# Exploring a minibinder for a PadR family regulator

The target is a PadR family transcriptional regulator from Haloarculaceae.

Target sequence: MAKEDRQQQVLQFLAEYDLALPPRAIYRNLRLHYNITFGYSSVDNYLDEFVEEGLCDRVDPEKLEERELVSLPSGRTHRAYYIITEKGRDKLSD

Starting binder: VTAAAFAKLSRKDQNVKLQVVLYTVFKLYKKKGKKAKKLSKGSAKEVIKAGKKLLKEEGSDIAAELIDLLVKKLGEDKAARLIIDYADEYNQ

A model of the two together, with the target as the first chain:
């Protein structure tokens, strides 16, 4: 399976769920429901690439505990949750 | 909140409310020391029913109704698995 196909699966998963999720939850549910064969580190890398391309946002889990969906500052990756953007949804329509 | 009131919320606010459901289930299992393994031994329907019961014990019928919206969004199997993953994530 080509990298672009694997990236498409991850982006499709994020669009289906449309929730801010930690990388482990993303990976576990990709394995279980999407039957992916690639590993956690690949998923983590694709999430970083999606953020760089504006397809996903990193959100602050502490603000989620406070009932707010707040984007993390650029470059902050530690303990981030990931959610698809409208640009990411538009990418899937291509 | 009713389904109608939920539908009027922005995408961000809908997302936050569904996230709070998952996080509340996680906190209850962490605080009580129960392992997600007990939750994962049930069918998807049993997991969802248990999640609703826990949220009603928090005194919020609104939060229990939000589980139904999560199920409508993802289906029973995916919603149940996500609930289990949140309950399990911080117990490892």
């Amino acid at each position: 399976m080509a990298k672009e196909d694997r990236q498409q699966q991850v982006l499709q998963f994020l669009a289906e769920y449309d929730l801010a999720l930690p990388p482990r939850a993303i990976y576990r549910n990709l394995r279980l429901h999407y039957n992916i064969t690639f590993g956690y580190s690949s998923v983590d890398n694709y999430l970083d690439e999606f953020v760089e391309e504006g397809l996903c946002d990193r959100v602050d889990p502490e603000k989620l505990e406070e009932r707010e969906l707040v984007s993390l500052p650029s470059g902050r990756t530690h303990r981030a949750y990931y959610i698809i953007t409208e640009k990411g949804r538009d990418k899937l329509s291509d | 909140v009713t389904a109608a009131a939920f539908a009027k919320l922005s995408r961000k606010d809908q997302n936050v409310k569904l996230q709070v459901v998952l996080y509340t289930v996680f906190k209850l299992y962490k605080k009580k020391g129960k392992k997600a393994k007990k939750l994962s031994k049930g069918s998807a329907k049993e997991v969802i029913k248990a999640g609703k019961k826990l949220l009603k014990e928090e005194g919020s019928d609104i939060a229990a109704e939000l589980i139904d919206l999560l199920v409508k969004k993802l289906g029973e199997d995916k919603a149940a698995r996500l609930i289990i993953d949140y309950a399990d994530e911080y117990n490892q």

Every structure and binding outcome here is a computed prediction, not a measurement.

## Variant 1

Binder Asn15 hydrogen-bonds to the target's Asp18 backbone and touches its Leu19; binder Arg81 rests against target Leu32. What is the verdict on glutamine in place of both?

Result: Predicted to be beneficial, so this becomes the reference, the best design so far and the basis for further replacements. Gln15 keeps the backbone bond and adds another to target Asp18, while Gln81 still meets target Leu32. The extra bond may help, though neither replacement is tested alone.

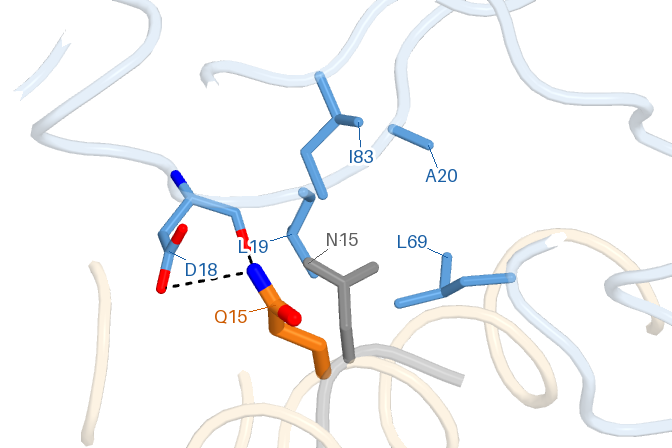
Glutamine (orange) in place of Asn15 (gray), with target residues including Asp18 and Leu19 in blue. Here and below, any dashes link polar atoms that lie close in one sampled model; some don't hold up in repeat predictions, and the text doesn't count them.

## Variant 2

Binder Leu74 touches target Tyr17, and binder Asp85 forms a salt bridge with target Arg28 and a hydrogen bond with Asn29. Is binding gained or reduced with isoleucine in place of Leu74 and glutamate in place of Asp85?

Result: Predicted binding is greatly reduced, and no reliable pose emerges. Although both replacements are conservative, at least one site may need a precise shape or length.

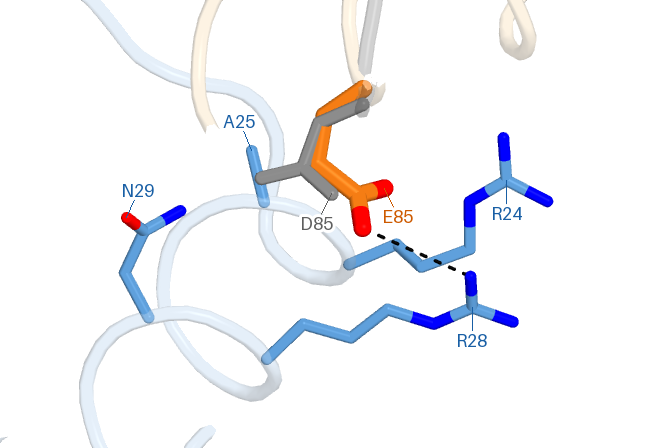
Glutamate in place of Asp85, near target Arg28 and Asn29.

## Variant 3

Binder Lys73 lies against target Tyr17 and hydrogen-bonds to its backbone; binder Asn91 has no steady contact. Do glutamate in place of Lys73 and glycine in place of Asn91 weaken binding?

Result: Yes, predicted binding is far weaker, and the binder's placement becomes uncertain. Glutamate cannot donate lysine's hydrogen bond and may be repelled by target Glu16 and Asp18, though glycine could also contribute.

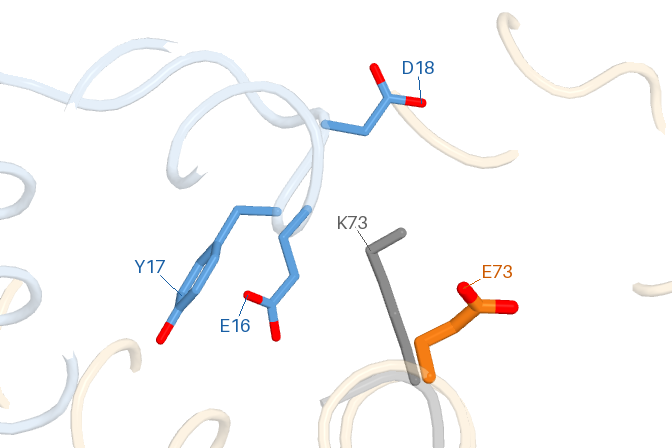
Glutamate in place of Lys73, near target Glu16, Tyr17 and Asp18.

## Variant 4

In the binder's second helix, Tyr23 contacts target Pro61 and Glu65. What is the verdict on isoleucine in place of Tyr23?

Result: Beneficial in the model, and this becomes the reference. Ile23 meets target Leu64 and Glu65, and binder Phe26 and Lys27 now reach that glutamate too, although binder Gln15 and Val16 lose some contacts. The smaller hydrophobic side chain probably lets this end of the helix settle closer.

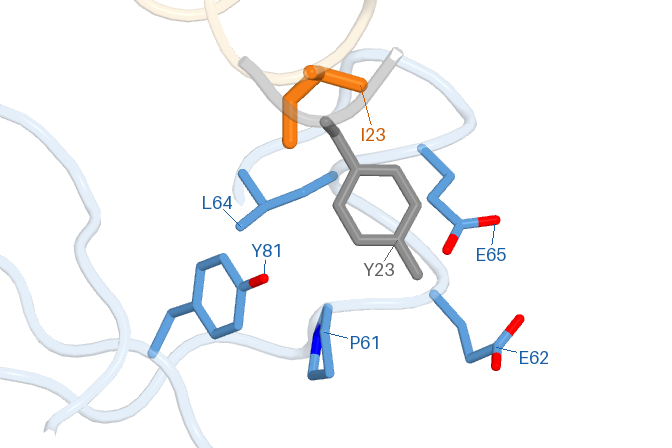
Isoleucine in place of Tyr23, near target Pro61, Leu64 and Glu65.

## Variant 5

Binder Gln19 and Tyr86 both hydrogen-bond to the target's Ala20 backbone, and Tyr86 also touches target Leu21, Pro22 and Tyr81. Is binding gained or reduced with asparagine in place of Gln19 and methionine in place of Tyr86?

Result: A gain is predicted, and both enter the reference. Asn19 keeps its backbone bond; Met86 forms none but still touches target Pro22 and Tyr81. Binder Gln15 recovers a hydrogen bond to target Asp18, suggesting that the pair improves the overall fit.

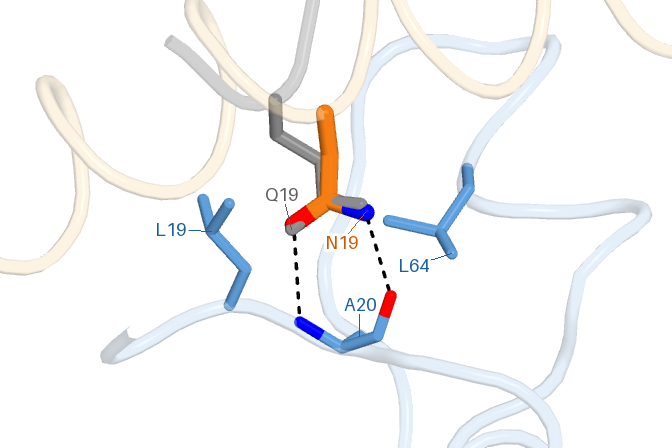
Asparagine in place of Gln19, near target Leu19, Ala20 and Leu64.

## Variant 6

Binder Asn19 bonds to the target's Ala20 backbone, while binder Asp77 grazes target His33. Do leucine in place of Asn19 and asparagine in place of Asp77 make a weaker binder?

Result: Yes, a much weaker one is predicted. Leu19 of the binder keeps asparagine's neighbors but loses the hydrogen bond, and Asn77 has no lasting contact. Covering a polar backbone group without bonding to it is a likely cost.

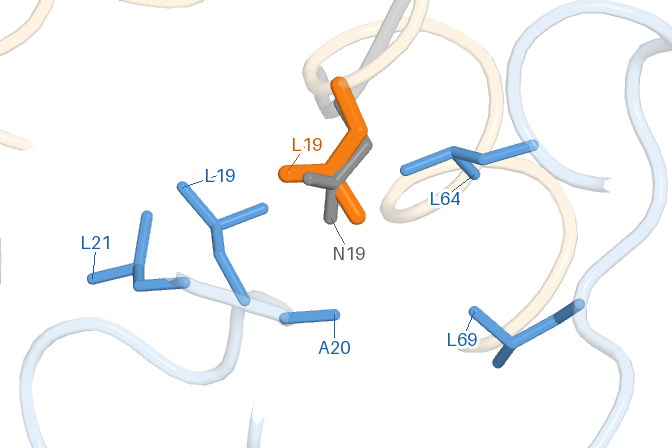
Leucine in place of Asn19, near target Leu19, Ala20 and Leu64.

## Variant 7

Binder Lys27 rests against target Glu65, while binder Ile62 has no steady partner. What is the verdict on leucine in place of Lys27 and glutamate in place of Ile62?

Result: Computed to be beneficial, so both join the reference. Leu27 maintains the contact, and Glu62 forms a salt bridge with target Arg67. That charge pair plausibly helps, but its share cannot be separated from leucine's.

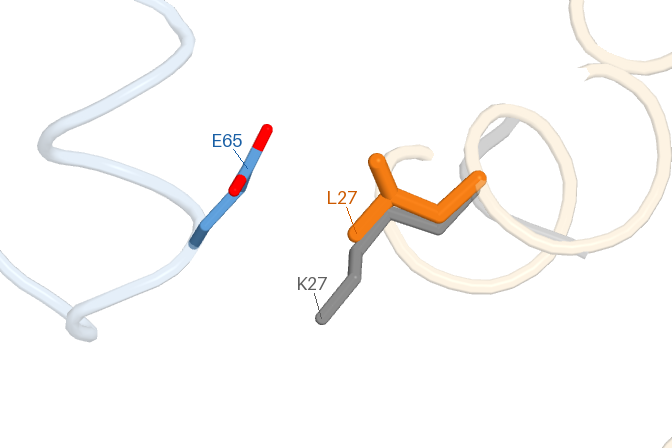
Leucine in place of Lys27, beside target Glu65.

## Variant 8

Binder Thr24 makes no consistent target contact, and binder Asp88 only brushes target Arg28. Is binding gained or reduced with isoleucine in place of Thr24 and glutamate in place of Asp88?

Result: Sharply reduced in the prediction. The contacts stay essentially the same and do not explain the loss.

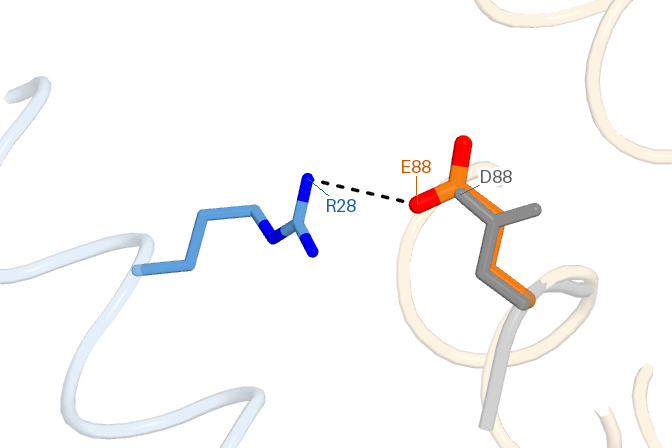
Glutamate in place of Asp88, near target Arg28.

## Variant 9

Binder Ile23 sits among target Pro61, Leu64, Glu65 and Tyr81; binder Gln81 touches target Leu32. Do phenylalanine in place of Ile23 and arginine in place of Gln81 weaken binding?

Result: Yes, modelled binding is far weaker, although both positions keep their partners. An aromatic ring may fit position 23 poorly, as tyrosine suggests, but the restored arginine could also matter.

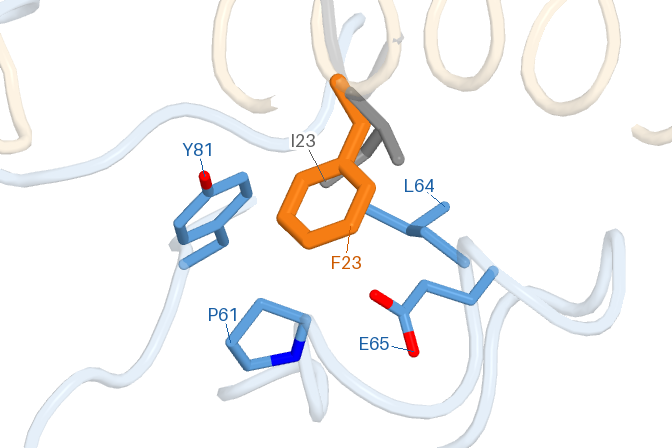
Phenylalanine in place of Ile23, among target Pro61, Leu64, Glu65 and Tyr81.

## Variant 10

Binder Leu70 skims target Leu19, while binder Leu82 lies against target Tyr17 and Leu21. What is the verdict on isoleucine in place of Leu70 and valine in place of Leu82?

Result: Predicted to be highly detrimental. Ile70 has no steady contact, Val82 misses target Leu21, and the salt bridge to target Arg67 disappears. Valine may be too short for this hydrophobic patch, and both new residues favor helices less than leucine does.

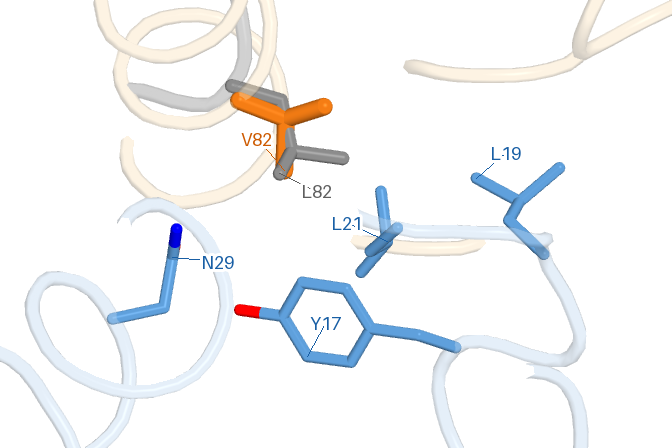
Valine in place of Leu82, near target Tyr17 and Leu21.

## Variant 11

Binder Met86 and Glu89 both touch target Pro22, with Met86 also reaching target Tyr81. Is binding gained or reduced with phenylalanine in place of both?

Result: Reduced, the model predicts. Phe86 adds target Leu21, but Phe89 has no stable partner and binder Gln92 leaves target Arg24. These losses may outweigh the added packing.

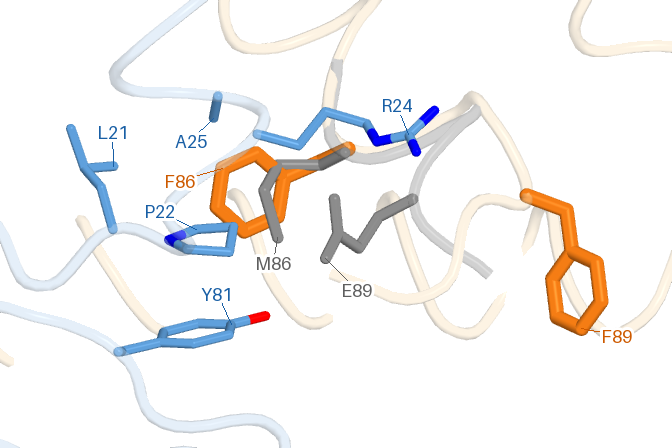
Phenylalanine in place of Met86 and Glu89, near target Leu21, Pro22 and Tyr81.

## Variant 12

Binder Ile23 contacts target Pro61, Leu64, Glu65 and Tyr81, and binder Leu27 shares that glutamate. Do leucine in place of Ile23 and lysine in place of Leu27 make a weaker binder?

Result: Yes, weaker binding is expected. Lys27 still touches target Glu65, but Leu23 loses target Pro61. Isoleucine's branching may suit this site better, though the two effects are not separated.

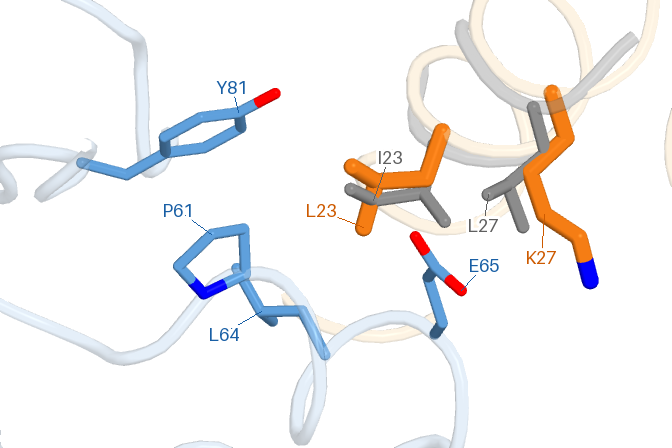
Leucine in place of Ile23 and lysine in place of Leu27, near target Pro61 and Glu65.

## Variant 13

Binder Thr24 has no steady target contact. What is the verdict on isoleucine in place of Thr24 alone?

Result: Detrimental in the model. Ile24 makes no contact either, leaving the cause unclear. The loss is smaller than in variant 8, hinting that glutamate at binder position 88 adds a cost there.

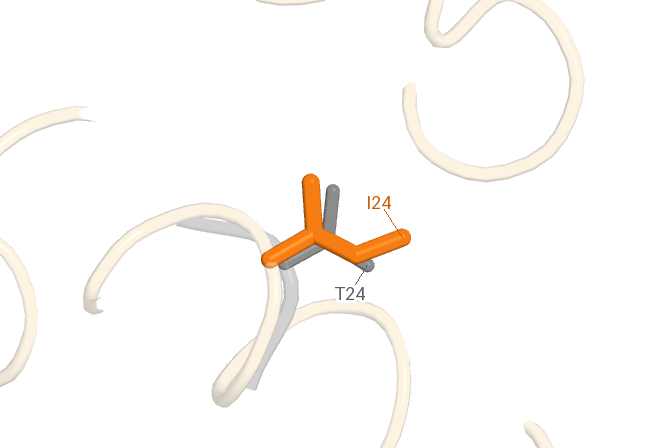
Isoleucine in place of Thr24, with no target residue close enough to show.

## Variant 14

Binder Asn19 touches target Leu19, Ala20 and Leu64, while binder Asp85 bonds with target Arg28 and Asn29. Is binding gained or reduced with tryptophan in place of both Asn19 and Asp85?

Result: Computed binding falls steeply. Trp19 still bonds to the target's Ala20 backbone but now lies against its Leu64, Glu65 and Tyr81, the last two lost by binder Ile23. Trp85 gives up both the salt bridge and the hydrogen bond. Crowding and lost polar pairing probably both contribute.

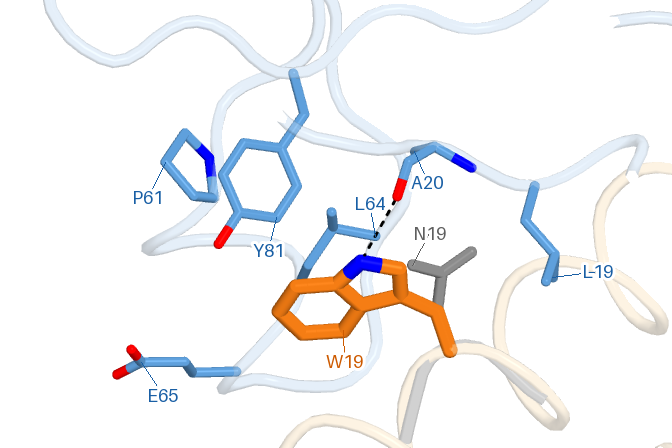
Tryptophan in place of Asn19, near target Ala20, Leu64, Glu65 and Tyr81.

## Variant 15

Binder Val20 leans on target Arg67. Does serine in place of Val20 weaken binding?

Result: No, predicted binding is about the same, and the reference keeps valine. Ser20 only grazes the arginine, suggesting that this contact contributes little.

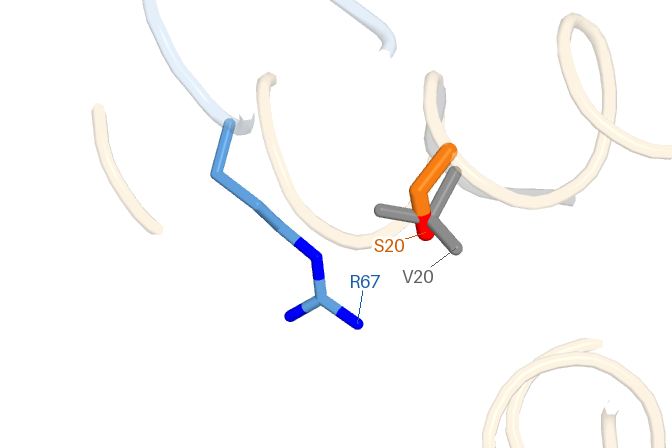
Serine in place of Val20, beside target Arg67.

## Variant 16

Binder Val16 touches target Arg67 and Leu69; binder Lys78 forms a salt bridge with target Glu16 and contacts Tyr17 and His33. What is the verdict on isoleucine in place of Val16 and alanine in place of Lys78?

Result: Predicted to be detrimental. Ile16 keeps both partners, whereas Ala78 retains only target Tyr17. Losing lysine's charge and reach is a plausible cause, though it is not tested alone.

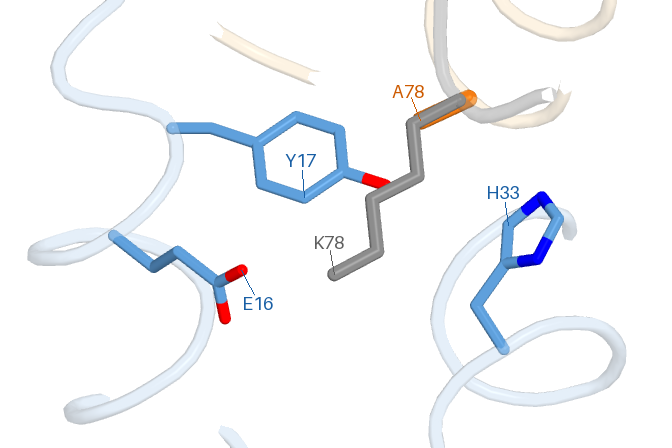
Alanine in place of Lys78, near target Glu16, Tyr17 and His33.

## Variant 17

Lys34 sits in a binder loop without lasting target contact. Is binding gained or reduced with isoleucine in place of Lys34?

Result: Greatly reduced in the model. Ile34 has no steady partner either, so its contacts offer no explanation.

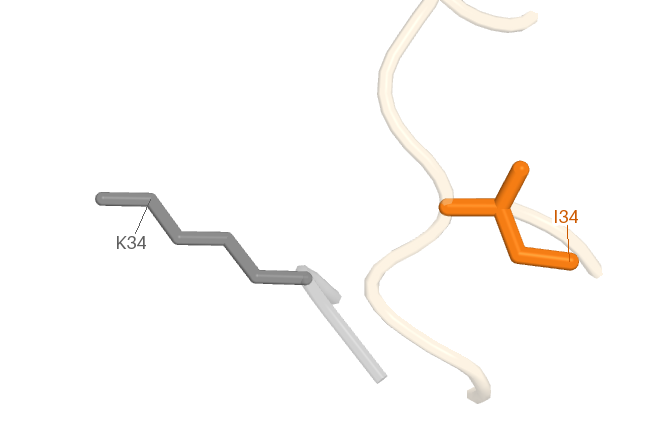
Isoleucine in place of Lys34, with the old binder overlaid on the new pose and no target residue nearby.

## Variant 18

Binder Lys17 lies near target Arg67, another positive charge. Does leucine in place of Lys17 make a weaker binder?

Result: No, modelled binding is essentially unchanged, and the reference keeps lysine. Leu17 just brushes the arginine, so the repulsion it removes is probably minor.

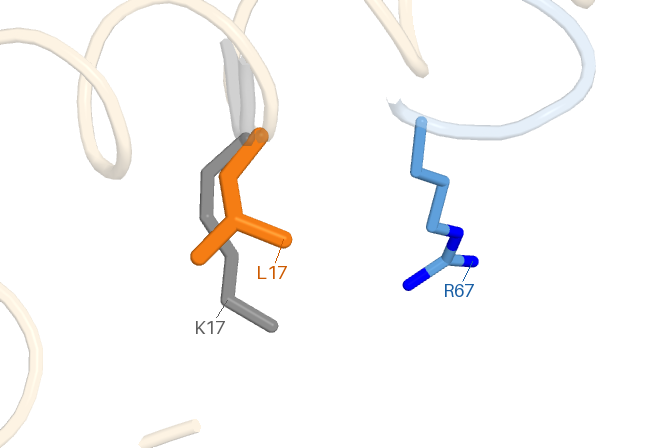
Leucine in place of Lys17, beside target Arg67.

## What does this target want from a binder?

The best design is variant 7, which carries the replacements from variants 1, 4 and 5 as well as its own and is predicted to bind far better than the start.

Final binder: VTAAAFAKLSRKDQQVKLNVVLITVFLLYKKKGKKAKKLSKGSAKEVIKAGKKLLKEEGSDEAAELIDLLVKKLGEDKAAQLIIDMADEYNQ

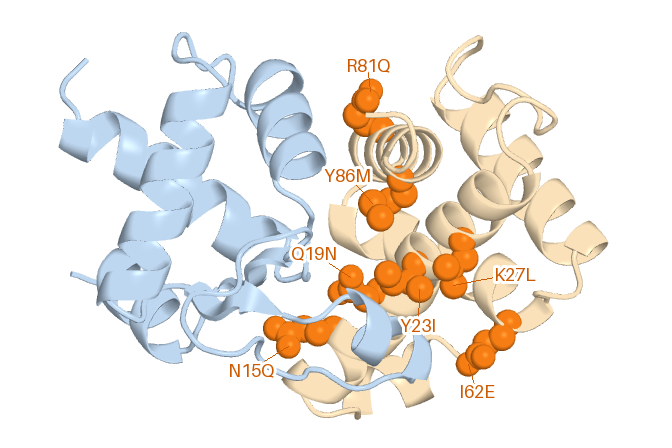
The final complex, with the target pale blue, the binder pale orange and the replaced side chains as orange spheres.

Along the binder's second helix, the predictions favor hydrogen-bonding amides followed by nonaromatic hydrophobic side chains. Gln15 bonds to target Asp18, and Asn19 to the target's Ala20 backbone. Ile23, the only replacement to help in isolation, fits among target Pro61, Leu64, Glu65 and Tyr81, with binder Leu27 alongside.

In the fourth and fifth helices, the favored design pairs charges: binder Glu62 with target Arg67, binder Lys78 with target Glu16, and binder Asp85 with target Arg28. The binder's Lys73, Leu74 and Leu82 gather around target Tyr17, and its flexible Met86 covers target Pro22.

The predictions disfavor leucine or tryptophan at binder position 19, aromatic rings at 23, an acid at 73, shorter side chains at 78 or 82, and larger ones at 85, although most of this evidence comes from paired replacements. They also disfavor isoleucine in place of Thr24 or Lys34, so a position without target contacts is not necessarily free to change.